# Shaping a nanobody against a bacterial S4 domain protein

The surface this nanobody covers on its target, a bacterial RNA-binding S4 domain-containing protein, is made of strands, loops and a short helical stretch. Glutamates and arginines lie there beside a small nonpolar patch of proline and valine.

Target sequence: MRLDLFLKTSRLVKQRSLAKRACDGGRVKVGGRAAKASHHVHPGERLRIAYPTKVVEVEVVEVPEGNVSRARARELYRVLSEERVDEFWPDRAR

Starting nanobody: QVQLQESGGGLVQAGGSLRLSCAASGSISSLNSRGWYRQAPGKQREFVAISTRYSNYYAGSVKGRFTISRDNAKNTVYLQMNSLEPEDTAVYYCNVFQSGEDYWGQGTQVTVSA

Here is the predicted structure of the unmutated complex.
Amino acid sequence: MRLDLFLKTSRLVKQRSLAKRACDGGRVKVGGRAAKASHHVHPGERLRIAYPTKVVEVEVVEVPEGNVSRARARELYRVLSEERVDEFWPDRAR
Amino acid sequence: QVQLQESGGGLVQAGGSLRLSCAASGSISSLNSRGWYRQAPGKQREFVAISTRYSNYYAGSVKGRFTISRDNAKNTVYLQMNSLEPEDTAVYYCNVFQSGEDYWGQGTQVTVSA
């Protein structure tokens, strides 16, 4: 599954177009490197997502074959960390 | 609550094999993901293998050497480890991820001597 579709399907990002823009803007990292929206996601990969107010790191648990319910979306990944941006230097929020 | 009990760790020479088992008890769905992770001294816990409702997945470093399988009737997940290398030395943890909650075993030591 493409990274942009996974971000939308897991509800980590509200819309696929927003997920694609976040990837293109360097706000999504896989294994510590900025990842393209076309990157194929696998279990065990670590995603770092820079939101406007926080940075969230997750580990992929399951990659679904299609859309899932809101309850199921929470089973696709585990949260490793969450850091508020207002407590960081601006350079770390990227 | 879910409780996990691991077995099958030990000392083995390089090129040898081990089979890890993880029995789960408590309120566990047969559709949940069940996996194996490992942690070597001074390193972060890393993904090894997972059995999902769709497929089995492996870390690149173990692909072709390790095989995950599950017996849903016994609520047990297995890791067959073949062609073991010294770099596989770690504490191996069983994991169940259910309803947004992580459940971990206590870990079992695997030591691969040269």
């Amino acid at each position: 599954m493409r990274l942009d579709l996974f971000l939308k399907t897991s509800r980590l990002v509200k819309q696929r177009s927003l997920a694609k823009r976040a990837c293109d803007g360097g706000r999504v990292k896989v294994g510590g490197r900025a990842a393209k929206a076309s990157h194929h996601v696998h279990p065990g990969e670590r995603l770092r997502i820079a939101y406007p107010t926080k940075v969230v790191e997750v580990e992929v648990v399951e990659v679904p074959e299609g859309n899932v319910s809101r309850a199921r979306a929470r089973e696709l990944y585990r949260v490793l960390s969450e850091e508020r941006v207002d407590e960081f230097w601006p350079d770390r929020a990227r | 609550q879910v409780q996990l009990q691991e077995s099958g760790g030990g000392l083995v020479q390089a090129g040898g094999s081990l089979r890890l088992s993880c029995a789960a008890s408590g309120s566990i769905s047969s559709l949940n993901s069940r996996g194996w992770y490992r942690q070597a001294p001074g390193k972060q816990r890393e993904f090894v293998a997972i059995s999902t409702r769709y497929s089995n997945y492996y870390a690149g470093s173990v692909k072709g050497r390790f095989t995950i399988s599950r017996d849903n009737a016994k609520n047990t997940v297995y890791l067959q480890m073949n062609s073991l290398e010294p770099e596989d030395t770690a504490v191996y943890y069983c994991n169940v991820f259910q309803s947004g909650e992580d459940y971990w075993g206590q870990g079992t030591q695997v030591t691969v001597s040269a």

Residues are numbered sequentially along each chain, without an antibody numbering scheme. Every structure and binding outcome described here is a computational prediction, with no measurement behind it. Each trial mutates the running best, initially the starting nanobody, and only beneficial changes are carried forward.

## The three CDRs along the target's loop and helix

Trial 1. What does R53→Q + F97→W do?

Result: The pair is predicted to be strongly deleterious. In the running best, R53 of CDR2 sits near the like-charged target R72, while F97 of CDR3 rests against target V61, E75, Y77 and R78. The variant cannot be placed reliably. Tryptophan may be too bulky, but neither mutation is isolated.

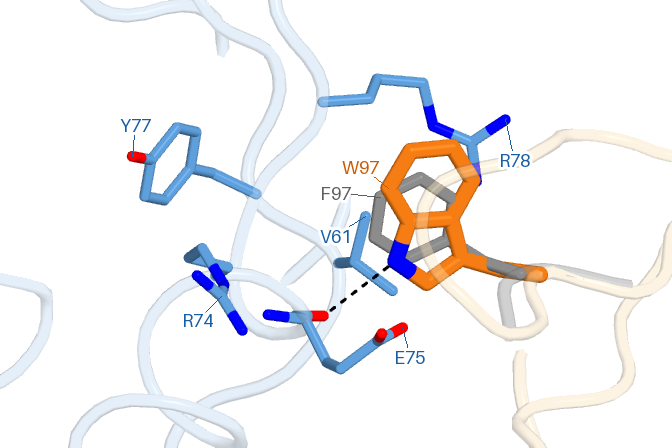
F97→W beside target V61, E75, Y77 and R78, with the old side chain gray, the new one orange and target residues blue. The close-ups each come from a single predicted structure, whose polar contacts are dashed; only those that persist from model to model count as bonds in the text.

Trial 2. How does F97→Y fare alone?

Result: A strongly deleterious effect is predicted, with no dependable binding arrangement. Tyrosine adds only a hydroxyl, which suggests that the site by target V61 tolerates extra length or polarity poorly.

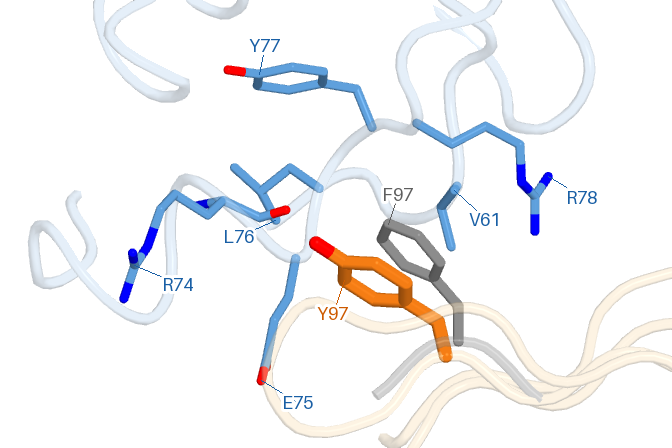
F97→Y laid onto the earlier pose, among target V61, E75, Y77 and R78.

Trial 3. What follows from S33→R + R53→Y?

Result: Together they are predicted to be strongly deleterious. S33 of CDR1 originally hydrogen-bonds to target E62, and the variant's contacts are uncertain. Arginine complements that glutamate's charge but may not fit, and tyrosine near target R72 could also contribute.

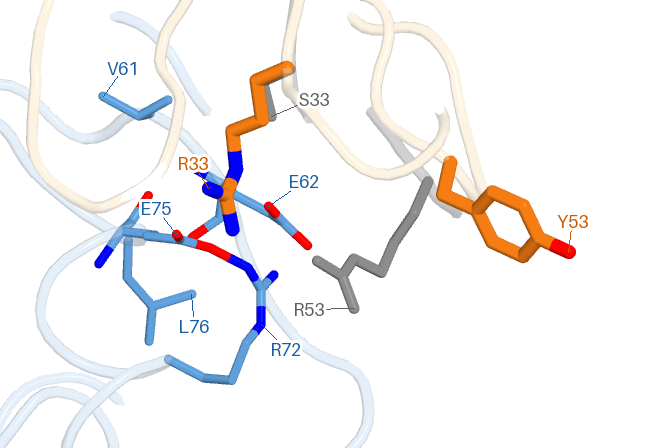
S33→R + R53→Y laid onto the earlier pose, near target V61, E62 and R72.

Trial 4. What happens with Y54→F in CDR2?

Result: The mutation is predicted to be deleterious. Binder Y54 only grazes target E62, yet removing its hydroxyl leaves the complex poorly defined. A polar group may suit this acidic loop, though so faint a contact explains little.

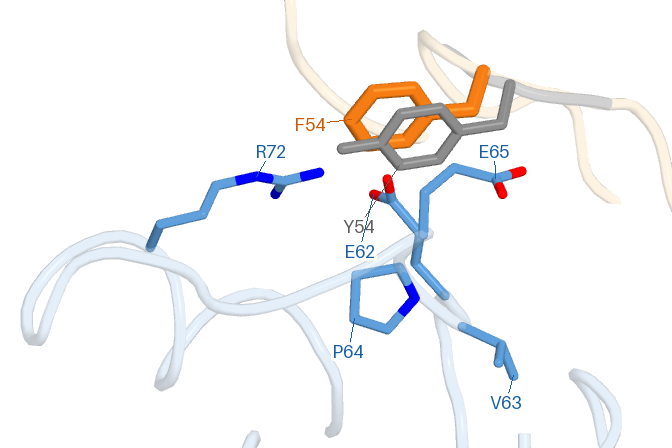
Y54→F beside target E62, P64, E65 and R72.

Trial 5. What is the effect of S33→D?

Result: Aspartate is predicted to be strongly deleterious, and no trustworthy pose emerges. It puts a negative charge where serine hydrogen-bonds to target E62, so repulsion is a plausible cause.

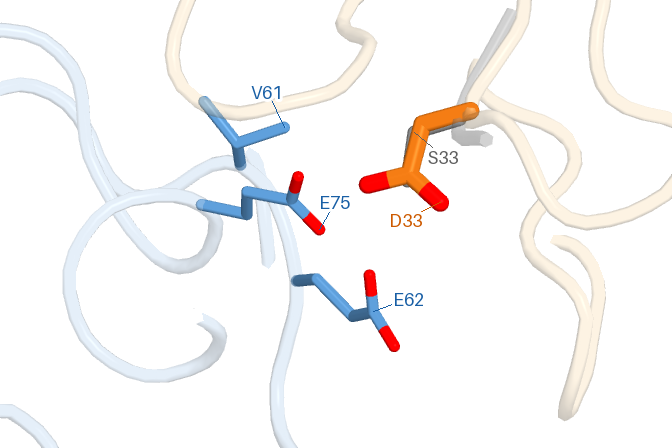
S33→D laid onto the earlier pose, near target V61, E62 and E75.

Trial 6. How does CDR3 respond to S99→A + D102→E?

Result: The combination is predicted to be strongly deleterious. Beforehand, binder S99 makes a backbone hydrogen bond to target E75, and binder D102 lies against target R78 in a salt bridge. The new contacts are unresolved. Glutamate's extra length might misalign the bridge, or alanine might alter the loop.

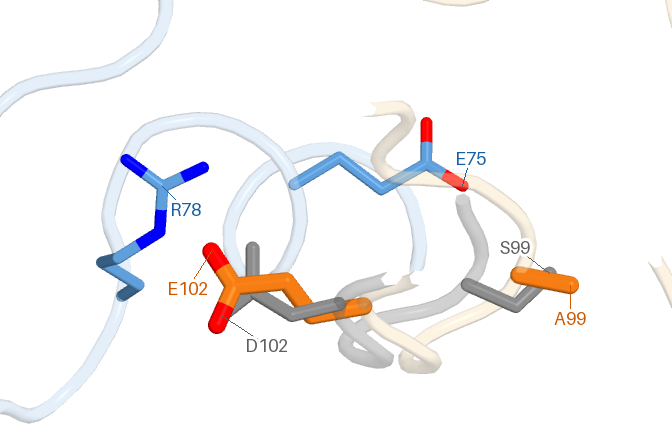
S99→A + D102→E laid onto the earlier pose, with target E75 and R78.

Trial 7. What does Y54→H + S99→R do?

Result: This pair is predicted to be beneficial and enters the running best. Binder H54 grazes target E62 as tyrosine does, while R99 trades serine's backbone hydrogen bond for a light contact with target E75. Arginine may suit the acidic surroundings, but the contacts do not explain the gain or assign it to either mutation.

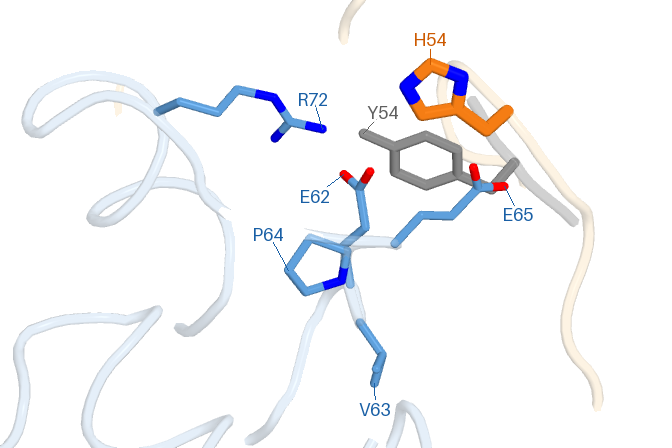
Y54→H beside target E62, P64, E65 and R72.

## The CDR3 packing site and the acidic rim

Trial 8. How does F97→Y fare alongside binder H54 and R99?

Result: It is again predicted to be strongly deleterious. Phenylalanine's fit against target V61, E75, Y77 and R78 gives way to an uncertain pose, pointing to the hydroxyl in both backgrounds.

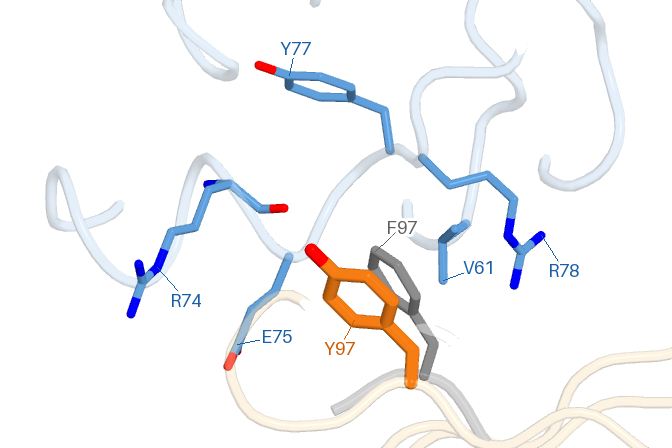
F97→Y laid onto the earlier pose, among target V61, E75, Y77 and R78.

Trial 9. What comes of R53→K + H54→Y + F97→Y?

Result: The set is predicted to be strongly deleterious, with no settled placement. Lysine keeps the positive charge that neighbours target R72, and the replaced histidine only brushes target E62. Judging by trial 8, F97→Y could account for the loss.

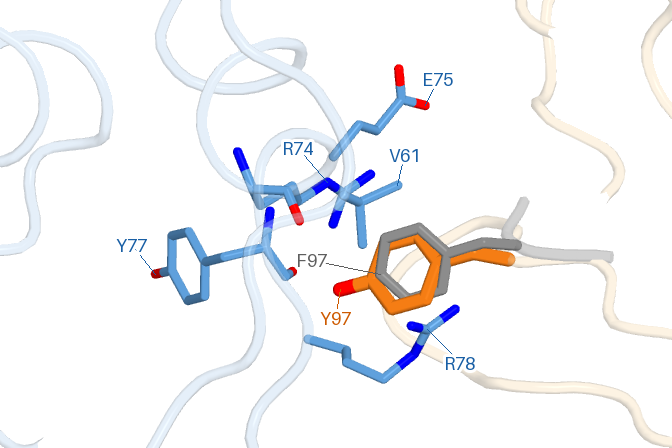
F97→Y laid onto the earlier pose, with target V61, E75, Y77 and R78.

Trial 10. What about R34→M + H54→Y + R99→G?

Result: A deleterious effect is predicted. R34 of CDR1 has no lasting target contact, and binder H54 and R99 only skim target E62 and E75, respectively. The variant's pose is unclear. Losing positive charges or loosening CDR3 with glycine might matter, but the contacts cannot say.

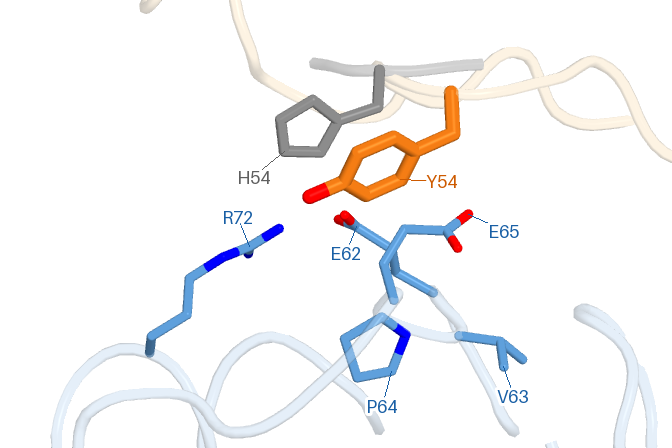
H54→Y near target E62, P64, E65 and R72.

Trial 11. How does S33→A + H54→Y + D102→S fare?

Result: These mutations are predicted to be deleterious. Binder A33 keeps a faint contact with target V61 but loses E62, while binder Y54 brushes target E62, P64 and R72. At binder position 102, a hydrogen bond replaces the salt bridge and packing with target R78. Framework Y37 gains a hydrogen bond and packing with target E59, apparently too little to compensate.

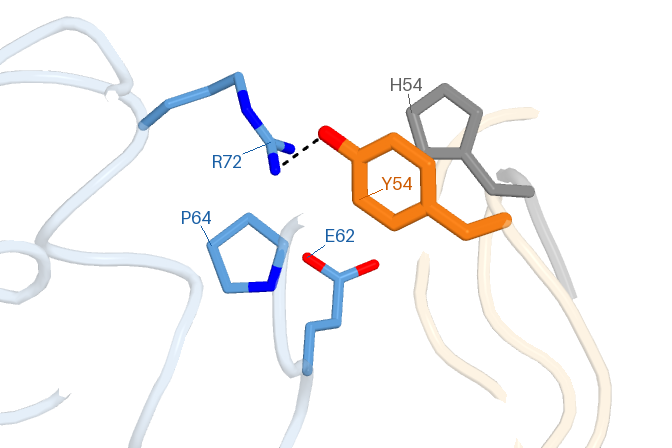
H54→Y beside target E62, P64 and R72.

## Around the target's P43 and V61

Trial 12. What does Y57→T do in CDR2?

Result: Threonine is predicted to be strongly deleterious. Binder Y57 lies against target P43, and the variant has no reliable pose. Aromatic rings stack well on proline, and threonine probably cannot reach it.

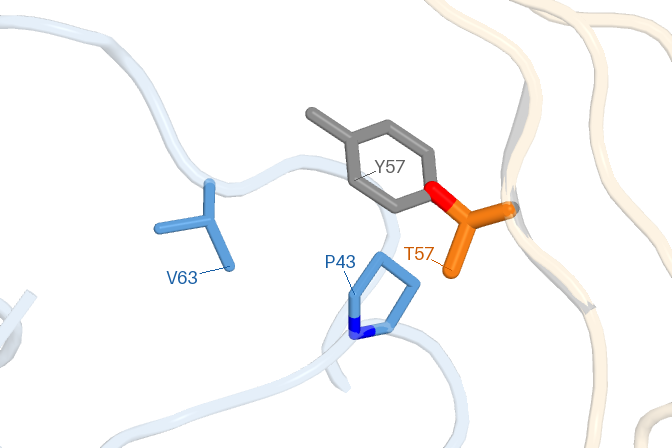
Y57→T laid onto the earlier pose, near target P43 and V63.

Trial 13. What happens with S33→A alone?

Result: It is predicted to be deleterious. Serine in the running best lightly touches target V61 and E62, whereas alanine reaches only V61. The hydroxyl seems useful even when its contact with the glutamate is loose.

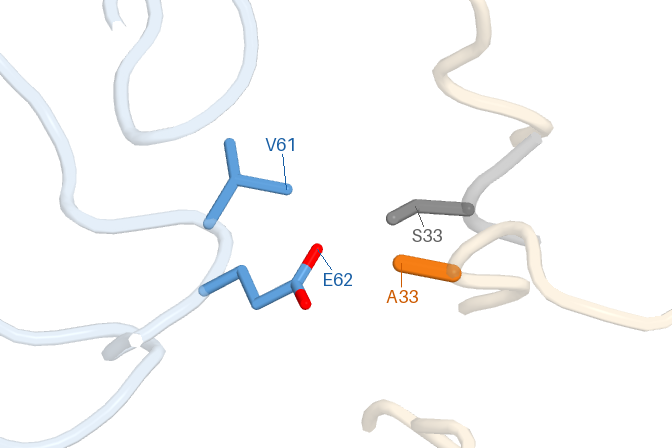
S33→A beside target V61 and E62.

Trial 14. What is the effect of Y57→I?

Result: A strongly deleterious outcome is predicted, and the contact with target P43 can no longer be modelled with confidence. Taken with threonine, this suggests that hydrophobicity alone cannot replace tyrosine's flat ring and reach.

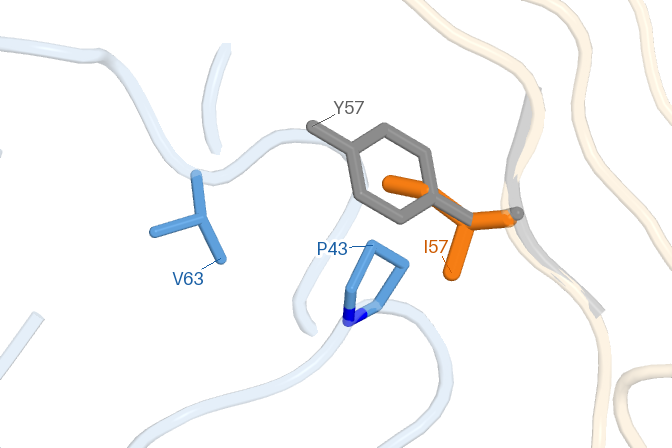
Y57→I laid onto the earlier pose, near target P43 and V63.

## CDR3 and CDR2 beside the target's glutamates

Trial 15. How does F97→L fare?

Result: Leucine is predicted to be strongly beneficial and joins the running best. It nestles against target V61 and E75, giving up phenylalanine's contacts with Y77 and R78. Elsewhere, binder N32 gains a hydrogen bond to target E75, and framework Q44 and W104 settle against target R46 and R78, respectively. A smaller nonpolar side chain may let the nanobody seat better, consistent with the tyrosine and tryptophan outcomes.

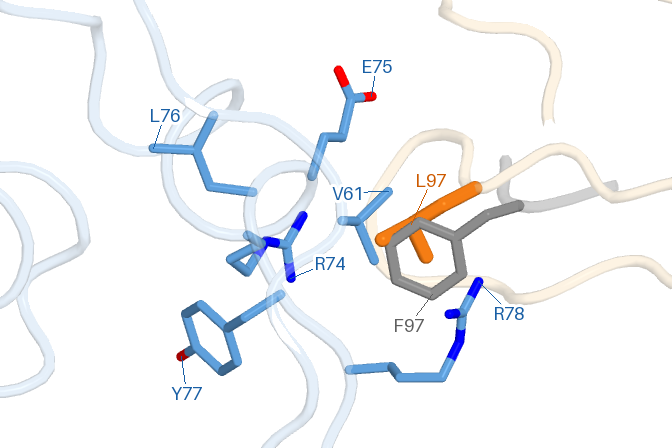
F97→L among target V61, E75, Y77 and R78.

Trial 16. What follows from H54→Y + Q98→K + E101→V?

Result: The set is predicted to be beneficial and is carried forward. Binder position 54 rests against target E65 both before and after. In CDR3, position 98 still only grazes target E75, and position 101 still lacks a stable partner. Binder N32 loses its hydrogen bond to target E75. These contacts do not explain the gain, though a more positive CDR3 may suit the nearby glutamates.

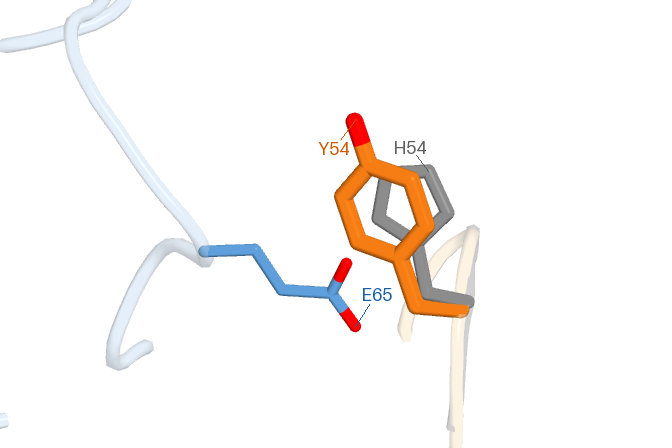
H54→Y beside target E65.

## The whole interface

The overall best design comes from trial 16 and is predicted to be far better than the start. It carries F97→L + Q98→K + S99→R + E101→V, with position 54 back to tyrosine.

Final nanobody: QVQLQESGGGLVQAGGSLRLSCAASGSISSLNSRGWYRQAPGKQREFVAISTRYSNYYAGSVKGRFTISRDNAKNTVYLQMNSLEPEDTAVYYCNVLKRGVDYWGQGTQVTVSA

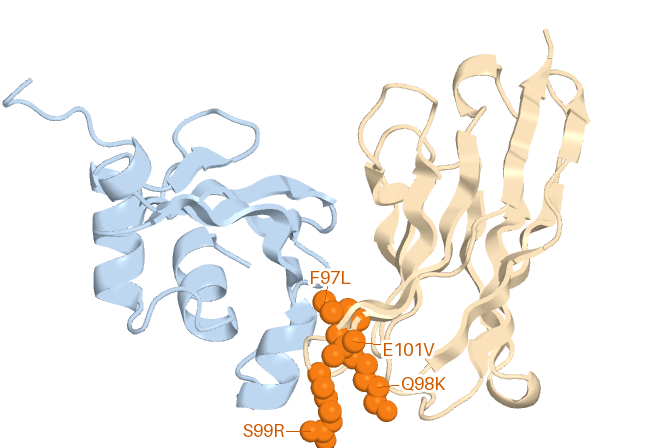
The final complex, with the target pale blue, the binder pale orange and side chains that differ from the start as orange spheres.

The predictions favor a binder that covers target P43 and V61 with well-fitted nonpolar surfaces: a tyrosine ring at 57 and a compact leucine at 97, alongside binder F47 and I50. Around these, they favor a small hydrogen-bonding serine at 33 for target E62 and probably aspartate at 102 for target R78. That arginine also meets binder Y37, N95 and W104, while binder R45 engages target R46 and E59, though these binder positions are untested. Tyrosine or histidine at 54 and a more positive CDR3 appear suitable, mostly on evidence from combined mutations.

The predictions argue against tyrosine and probably tryptophan at binder position 97, shorter branched side chains at 57, phenylalanine at 54, and adding charge or removing the hydroxyl at 33.